The target is a pyridoxamine 5'-phosphate oxidase N-terminal domain-containing protein from Actinomycetota.

Target sequence: MNHPIASAKYVSFVSYRRDGTPVATPVWIAPLGNDFGFTIDNESGKAKRLAHTNRATIQQCDVKGKVAEGTPMYDCTAKVVLLGEAEIVRDAIAKKYGITYKVFSVYLWFTDRFGKKKHQPETAVIVSLAS

Starting minibinder sequence: GPISPEDRARLREDAAFLAAFLAELNRDLTALRDASRGTPEYEHIERILAFLNRGIPRHEEHVARVEEQGRMGAYDEWKKFVLDFLDELADMAQ

Computed backbone of the complex, before any changes:
């Protein structure tokens, strides 16, 4: 994969509420064959929005989600995946982000030790660019 | 107040896991630093290692204090230290 998104550190992923309101969040994203993927925790915001529409856009951003003027925007479709497919996405993220991913994963694990979380099946999003 | 037996057992498990993780991270970062000699990444990895090496003994001190005192105050301080330490470590690693 030689697409600019494959090497982007952060991507602003835009999904849409039922009323059409865009919701942009910065994500780590990794190539997955001809597609891309990113993981989400058990939080259901993106999953809820993608359940009623698979429309999305992505573009490179900084860690805070800020997009520089002139940054290319890519129309895409996105779907939520679970179980084995989500594990494949997580592995791709781990490969791309290395030690940063490991530290962040342990941080999240530690916060979950003191929260109300029970079992959290792995959840991810696969992103397919519009041809 | 005093920490429960459940929280004390949980502390031992979680502190042991974190200590092992930080030790493995130290080894991995050291190898990455050595492999990055002569590149722009070398000094960046050095800064992360320095921060990690300062934090490892501080983590050990917090764990020891909780085990010695057995009180929620020390337990809460350990949790706050770990969250702050890992958050900063993740920020540096970006």
């Amino acid at each position: 994969m030689n697409h600019p998104i494959a090497s982007a550190k952060y991507v602003s992923f835009v999904s849409y509420r039922r009323d059409g309101t865009p919701v942009a969040t910065p994500v780590w994203i990794a190539p997955l064959g001809n597609d891309f993927g990113f993981t989400i925790d058990n939080e259901s915001g993106k999953a809820k929005r993608l359940a009623h529409t698979n429309r999305a856009t992505i573009q490179q951003c900084d860690v805070k989600g800020k997009v520089a003027e002139g940054t290319p925007m890519y129309d895409c479709t996105a779907k939520v995946v679970l179980l084995g497919e989500a594990e494949i996405v997580r592995d791709a993220i781990a490969k791309k982000y290395g030690i940063t991913y490991k530290v962040f994963s342990v941080y999240l694990w530690f916060t979950d030790r003191f929260g109300k979380k029970k079992h959290q099946p792995e959840t991810a999003v696969i992103v397919s660019l519009a041809s | 107040g005093p920490i429960s037996p459940e929280d004390r057992a949980r502390l031992r498990e979680d502190a042991a896991f974190l200590a092992a993780f930080l030790a493995e991270l130290n080894r991995d970062l050291t190898a990455l630093r050595d492999a990055s000699r002569g590149t722009p990444e070398y000094e960046h990895i050095e800064r992360i290692l320095a921060f990690l090496n300062r934090g490892i003994p501080r983590h050990e001190e917090h764990v020891a204090r909780v085990e010695e005192q057995g009180r929620m105050g020390a337990y809460d301080e350990w949790k706050k230290f770990v969250l702050d330490f890992l958050d900063e470590l993740a920020d540096m690693a970006q």

All structures here are computed, and the binding outcomes are derived from them rather than measured.

Trial 1. In the binder, Phe17 rests on target Val106 and Trp109, while Asp84 makes no lasting contact. Does changing phenylalanine 17 to arginine and aspartate 84 to glutamate give tighter or looser predicted binding than the starting design?

Prediction: Neither; it is about the same. Arg17 keeps only Trp109, and binder Leu18 loses its contacts. Arginine's long side chain may partly replace the ring against tryptophan. The starting design remains the parent sequence, which only an improvement replaces.

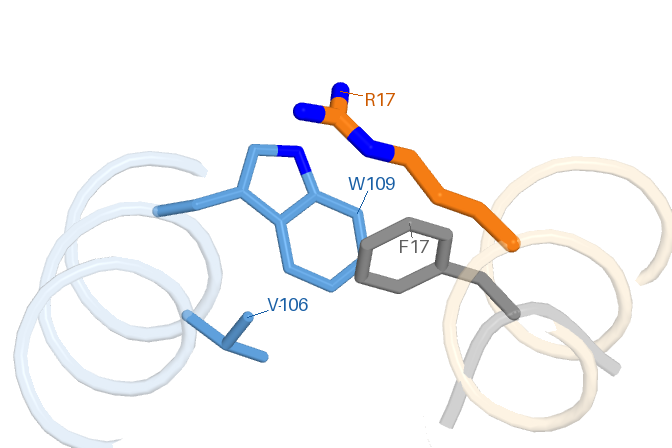
Phenylalanine 17 to arginine, with the old side chain gray, the new one orange, and target Val106 and Trp109 blue. The close-ups each come from a single predicted structure, whose polar contacts are dashed; the text follows the consensus of the predictions, so the two can differ.

Trial 2. Binder Leu18 lies against target Trp109 and Phe110. Would changing leucine 18 to aspartate improve modelled binding?

Prediction: No, it is a large setback. No reliable bound arrangement emerges, probably because burying a carboxylate against two aromatic rings strips away its water without compensation.

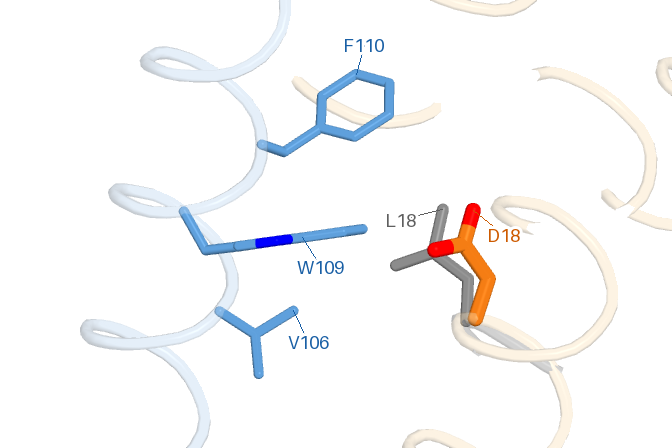
Leucine 18 to aspartate, laid onto the parent pose beside target Val106, Trp109 and Phe110.

Trial 3. Binder Glu13 grazes target Arg113. Does changing glutamate 13 to tyrosine weaken predicted binding?

Prediction: No, binding is essentially unchanged. Tyr13 finds no steady partner, suggesting a peripheral position. Binder Asp14 gains packing against Arg113, while binder Leu32 leaves target Ile99.

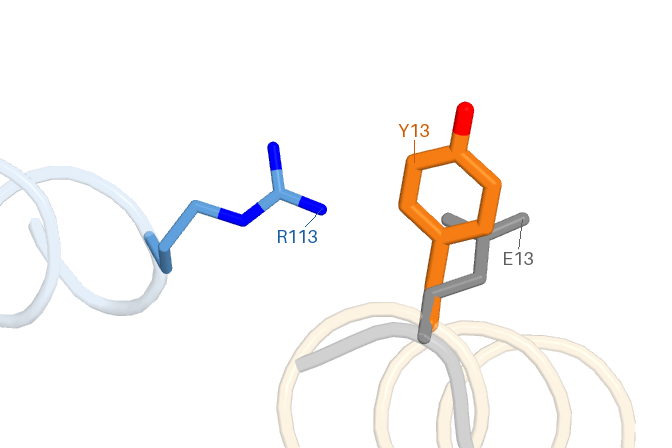
Glutamate 13 to tyrosine, with target Arg113.

Trial 4. Binder Leu89 touches target Val103. With leucine 89 changed to isoleucine, would the binder be expected to hold on more firmly?

Prediction: Yes, more firmly. Ile89 still touches Val103, binder Leu86 now reaches it too, and binder Asp14 packs against target Arg113. Moving the side chain's branch point may let the helices settle together more comfortably. This variant becomes the parent sequence.

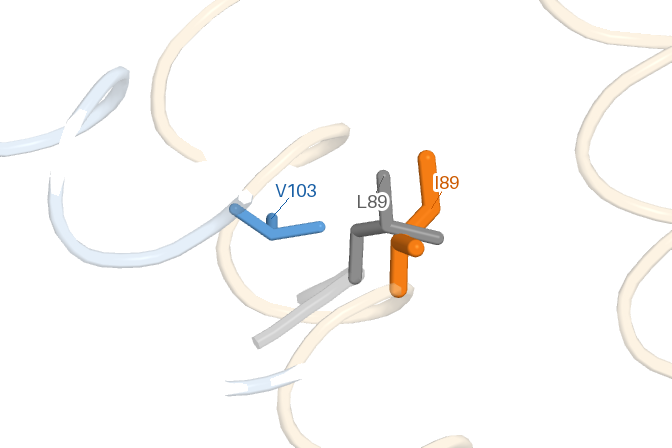
Leucine 89 to isoleucine, with target Val103.

Trial 5. Binder Arg10 sits against the like-charged target Arg113, and binder Val82 against target Phe110. Does changing arginine 10 to tyrosine and valine 82 to tyrosine make a better predicted binder?

Prediction: No, a far worse one. The binder cannot be placed with confidence. A tyrosine in valine's space may crowd Phe110, though neither substitution is tested alone.

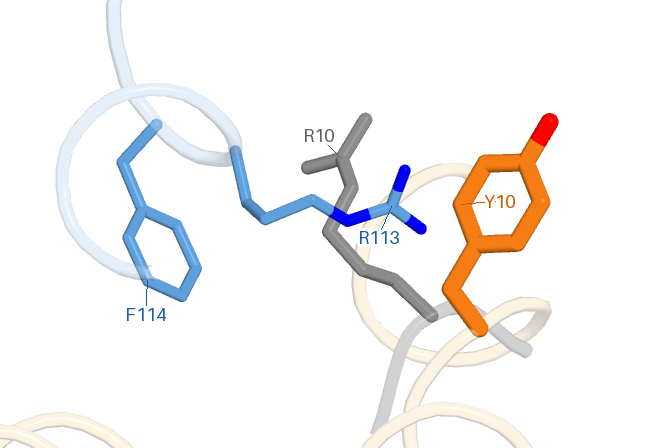
Arginine 10 to tyrosine, laid onto the parent pose beside target Arg113 and Phe114.

Trial 6. Binder Leu25 contacts target Ile99 and Val103, and binder Asp87 contacts target Tyr107. Would changing leucine 25 to isoleucine and aspartate 87 to leucine alter modelled binding?

Prediction: No, not appreciably. Ile25 trades Ile99 for target Lys102, Leu87 adds target Phe104, and binder Glu24 forms a salt bridge with Lys102. Binder Asp14 loses its packing against target Arg113, so gains and losses may cancel.

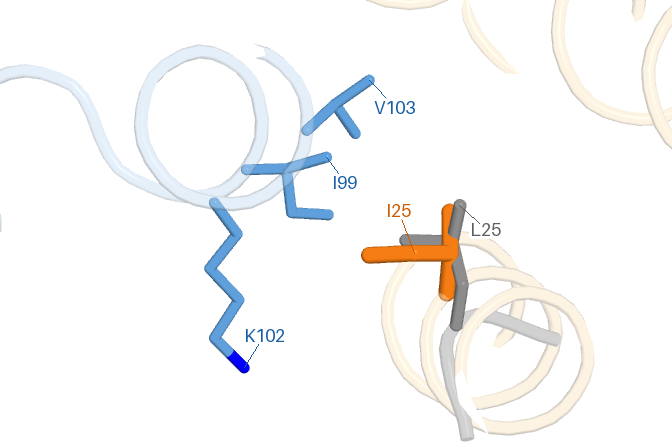
Leucine 25 to isoleucine, with target Ile99, Lys102 and Val103.

Trial 7. Binder Phe17 covers target Val106 and Trp109, while binder Leu86 meets target Val103, Val106 and Tyr107. Is predicted binding tighter or looser after changing phenylalanine 17 to tryptophan and leucine 86 to methionine?

Prediction: Much looser. No convincing complex emerges. Both positions border Val106, where a larger ring or a longer, more flexible chain could spoil the fit.

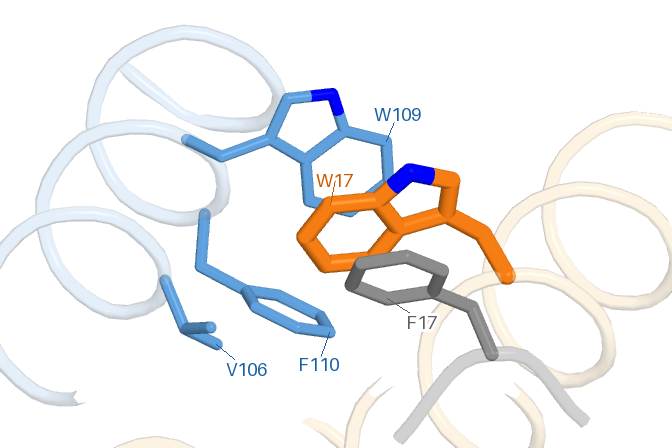
Phenylalanine 17 to tryptophan, with target Val106, Trp109 and Phe110.

Trial 8. Binder Ile89 and Ala90 both touch target Val103. Would changing isoleucine 89 to methionine and alanine 90 to glycine improve on the parent sequence?

Prediction: No, it is a lateral change. Met89 retains Val103, Gly90 only brushes it and target Thr100, and binder Leu25 loses Val103. Position 89 apparently accepts more than one shape.

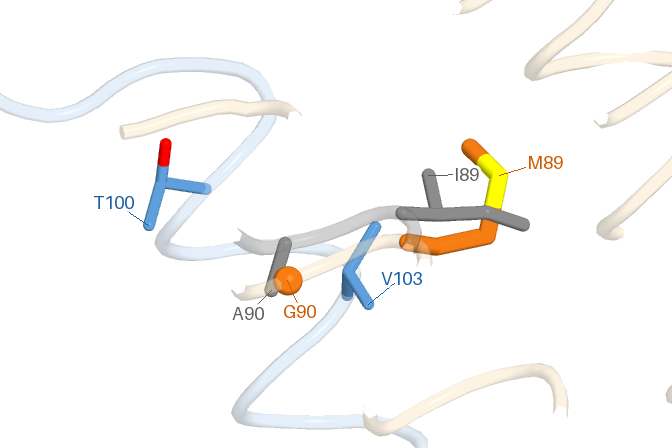
Alanine 90 to glycine and isoleucine 89 to methionine, with target Thr100 and Val103.

Trial 9. Binder Arg10 leans on target Arg113, while binder Leu11 has no regular target partner. Does changing arginine 10 to serine and leucine 11 to histidine weaken computed binding?

Prediction: No, it stays about level. Ser10 scarcely reaches Arg113, and His11 remains unengaged. Binder Glu13 loses the salt bridge it makes with Arg113 in the parent sequence, while binder Trp78 and Val82 gain target Phe114. Arg10 appears dispensable.

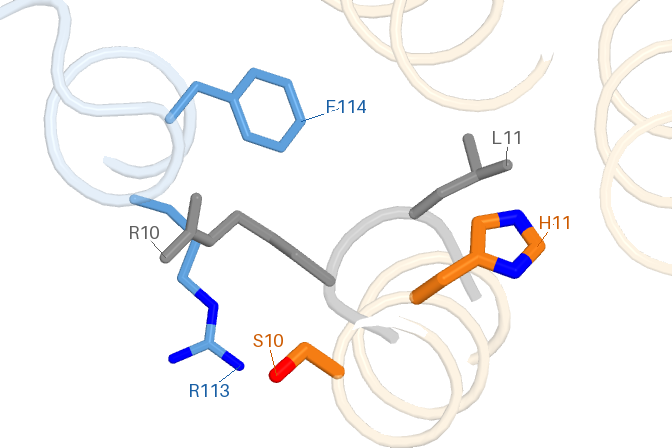
Arginine 10 to serine and leucine 11 to histidine, with target Arg113 and Phe114.

Trial 10. Binder Glu13 pairs with target Arg113, and binder Tyr75 rests on target Phe114. After changing glutamate 13 to lysine and tyrosine 75 to histidine, would the modelled grip be firmer?

Prediction: No, far less firm. The binder's placement becomes uncertain. Lys13 may repel Arg113, and the smaller, more polar histidine may cover Phe114 poorly; either could contribute.

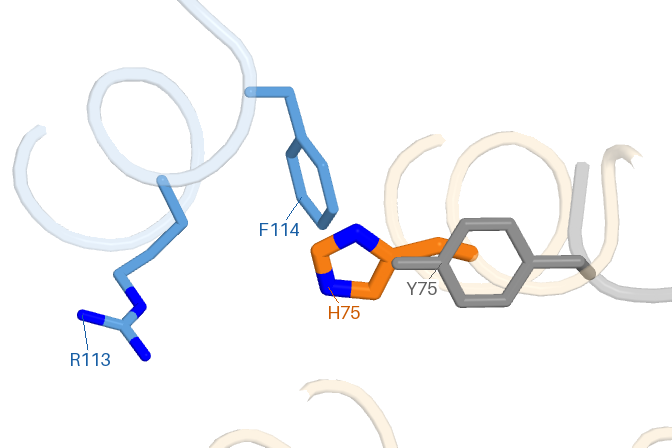
Tyrosine 75 to histidine, laid onto the parent pose beside target Arg113 and Phe114.

Trial 11. Binder Leu18 contacts target Trp109 and Phe110, and binder Ala90 contacts target Val103. Does changing leucine 18 to arginine and alanine 90 to leucine make a better predicted binder?

Prediction: No, a worse one. The binder docks differently, with Arg18 keeping only Trp109 and Leu90 skimming target Val63. As with aspartate, a charge at position 18 probably suits this aromatic patch poorly, although Leu90 may share responsibility.

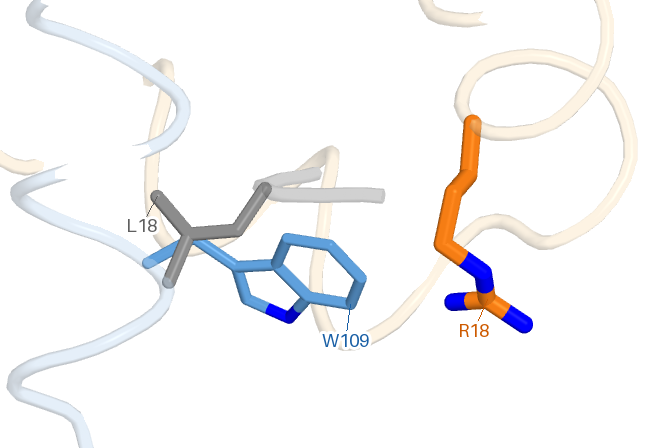
Leucine 18 to arginine beside target Trp109, with the parent binder laid onto the new pose.

Trial 12. Binder Tyr75 touches target Phe114, while binder Gln94 touches target Thr100 and hydrogen-bonds to target Tyr10. Would changing tyrosine 75 to isoleucine and glutamine 94 to phenylalanine alter expected binding?

Prediction: Yes, it becomes weaker. Ile75 hardly reaches Phe114. Phe94 spreads over target Lys9, Tyr10, Trp28, Tyr97 and Thr100 and makes a backbone hydrogen bond to Lys9, but the bond to Tyr10 disappears, as does binder Glu13's salt bridge. These losses may outweigh the added packing.

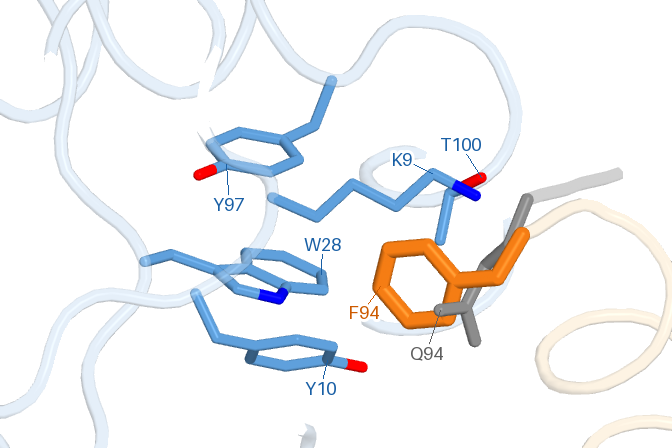
Glutamine 94 to phenylalanine, with target Lys9, Tyr10, Trp28, Tyr97 and Thr100.

Trial 13. Binder Asp14 touches target Trp109 and forms a salt bridge with target Arg113; binder Leu83 meets target Tyr107 and Phe110. Is modelled binding tighter or looser after changing aspartate 14 to lysine and leucine 83 to tryptophan?

Prediction: Far looser. No dependable pose is found. Reversing the charge plausibly turns attraction to Arg113 into repulsion, and tryptophan may overfill leucine's space.

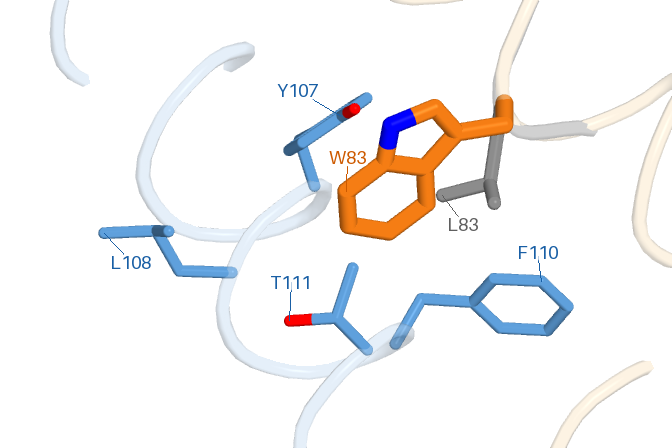
Leucine 83 to tryptophan, laid onto the parent pose beside target Tyr107, Leu108, Phe110 and Thr111.

Trial 14. Binder Arg10 adjoins target Arg113, and binder Leu83 lies against target Tyr107 and Phe110. Would changing arginine 10 to tryptophan and leucine 83 to tyrosine improve predicted binding?

Prediction: No, it is a major setback. Trp10 keeps Arg113, and Tyr83 exchanges Tyr107 for target Thr111. Binder Glu13, Lys79 and Leu86 lose their links to target Arg113, Phe110 and Val103, respectively. A bulky ring at either position may disturb the surrounding fit.

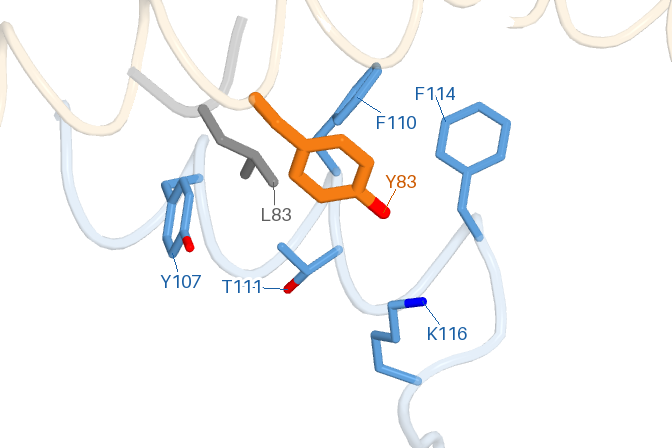
Leucine 83 to tyrosine, with target Tyr107, Phe110, Thr111, Phe114 and Lys116.

Trial 15. Binder Asp87 touches target Tyr107, and binder Ala93 makes a backbone hydrogen bond to target Thr100. Does changing aspartate 87 to lysine and alanine 93 to leucine weaken computed binding?

Prediction: No, it strengthens it. Lys87 stays on Tyr107, while Leu93 packs against target Ile99, Thr100 and Val103. Leucine plausibly covers nonpolar surface beyond alanine's reach, though lysine may also help against the aromatic ring. Both substitutions enter the parent sequence.

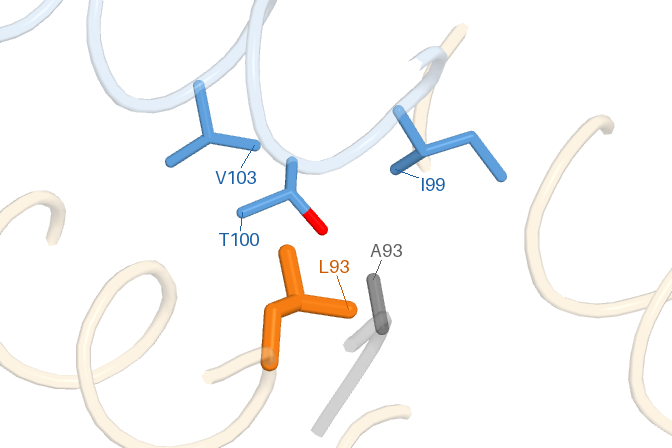
Alanine 93 to leucine, with target Ile99, Thr100 and Val103.

Trial 16. Binder Asp28 touches target Ile99 and forms a salt bridge with target Lys102; binder Ile89 touches target Val103. After changing aspartate 28 to isoleucine and isoleucine 89 to glycine, would the binder be expected to hold on more firmly?

Prediction: No, about as firmly as before. Ile28 keeps Ile99 without the salt bridge, and Gly89 nearly loses Val103. Binder Glu13 and Leu25 regain target Arg113 and Ile99, respectively, but other packing is lost. The contacts do not clearly explain this tolerance.

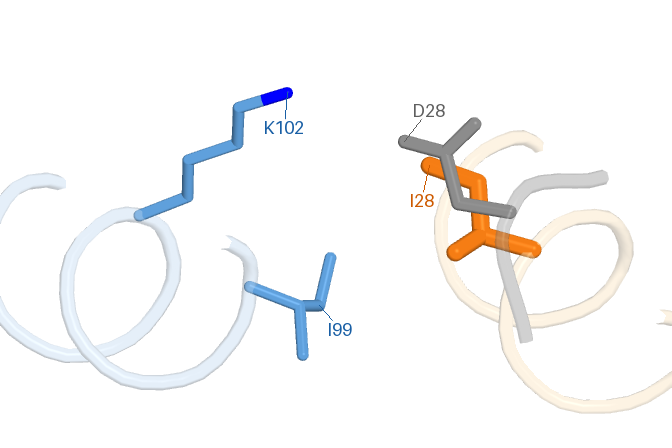
Aspartate 28 to isoleucine, with target Ile99 and Lys102.

Trial 17. Binder Glu88 has no stable target contact, and binder Ala90 now only grazes target Val103. Does changing glutamate 88 to glutamine and alanine 90 to phenylalanine make a better predicted binder?

Prediction: Yes, it does. Gln88 remains unengaged, while Phe90 reaches target Trp28, Thr100 and Phe104. New aromatic packing is the likelier explanation, although the pair is never separated. Both substitutions are carried forward.

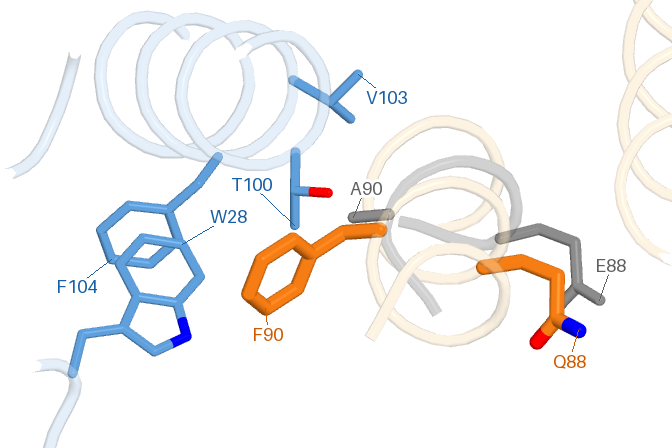
Alanine 90 to phenylalanine and glutamate 88 to glutamine, with target Trp28, Thr100, Val103 and Phe104.

The best design overall carries Lys87, Gln88, Ile89, Phe90 and Leu93, all in the binder's third helix, and is predicted to bind far better than the start.

Final sequence: GPISPEDRARLREDAAFLAAFLAELNRDLTALRDASRGTPEYEHIERILAFLNRGIPRHEEHVARVEEQGRMGAYDEWKKFVLDFLKQIFDMLQ

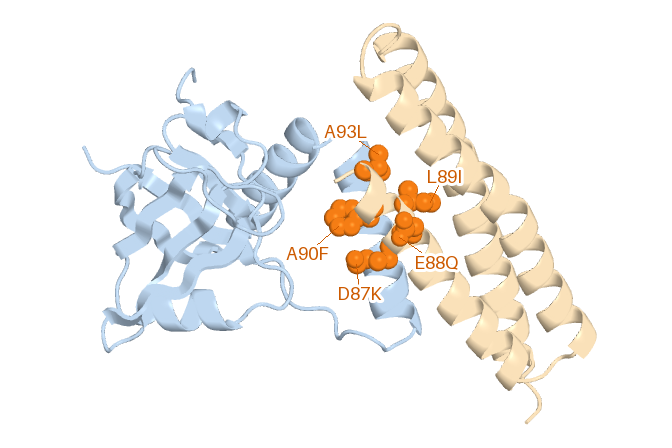
The final complex, with the target pale blue, the binder pale orange and side chains that differ from the start as orange spheres.

The predictions favor a binder whose first and third helices cover the largely nonpolar target helix from Ile99 to Phe114. Binder Phe17, Leu18, Val82, Leu83 and Leu86 surround target Phe110, while binder Phe21, Leu25, Leu29 and Leu32 cover the stretch from target Ile99 to Val106. Along the edge, acidic binder residues meet positive charges: Glu13 and Asp14 pair with target Arg113, and Glu24 and Asp28 with target Lys102, although the bridges from positions 13 and 28 appear expendable.

Near the binder's C-terminus, the favored combination has an aromatic ring at 90 facing target Trp28 and Phe104 and a leucine at 93 facing target Thr100 and Val103, accompanied by Lys87 and Gln88. Isoleucine is preferred to leucine at 89, though methionine and glycine are tolerated in paired substitutions.

The clearest thing to avoid is a charge at binder position 18. With less certainty, because the substitutions come in pairs, the predictions also disfavor lysine at 13 or 14, large rings at 10, 82 or 83, tryptophan at 17 combined with methionine at 86, and replacing Tyr75.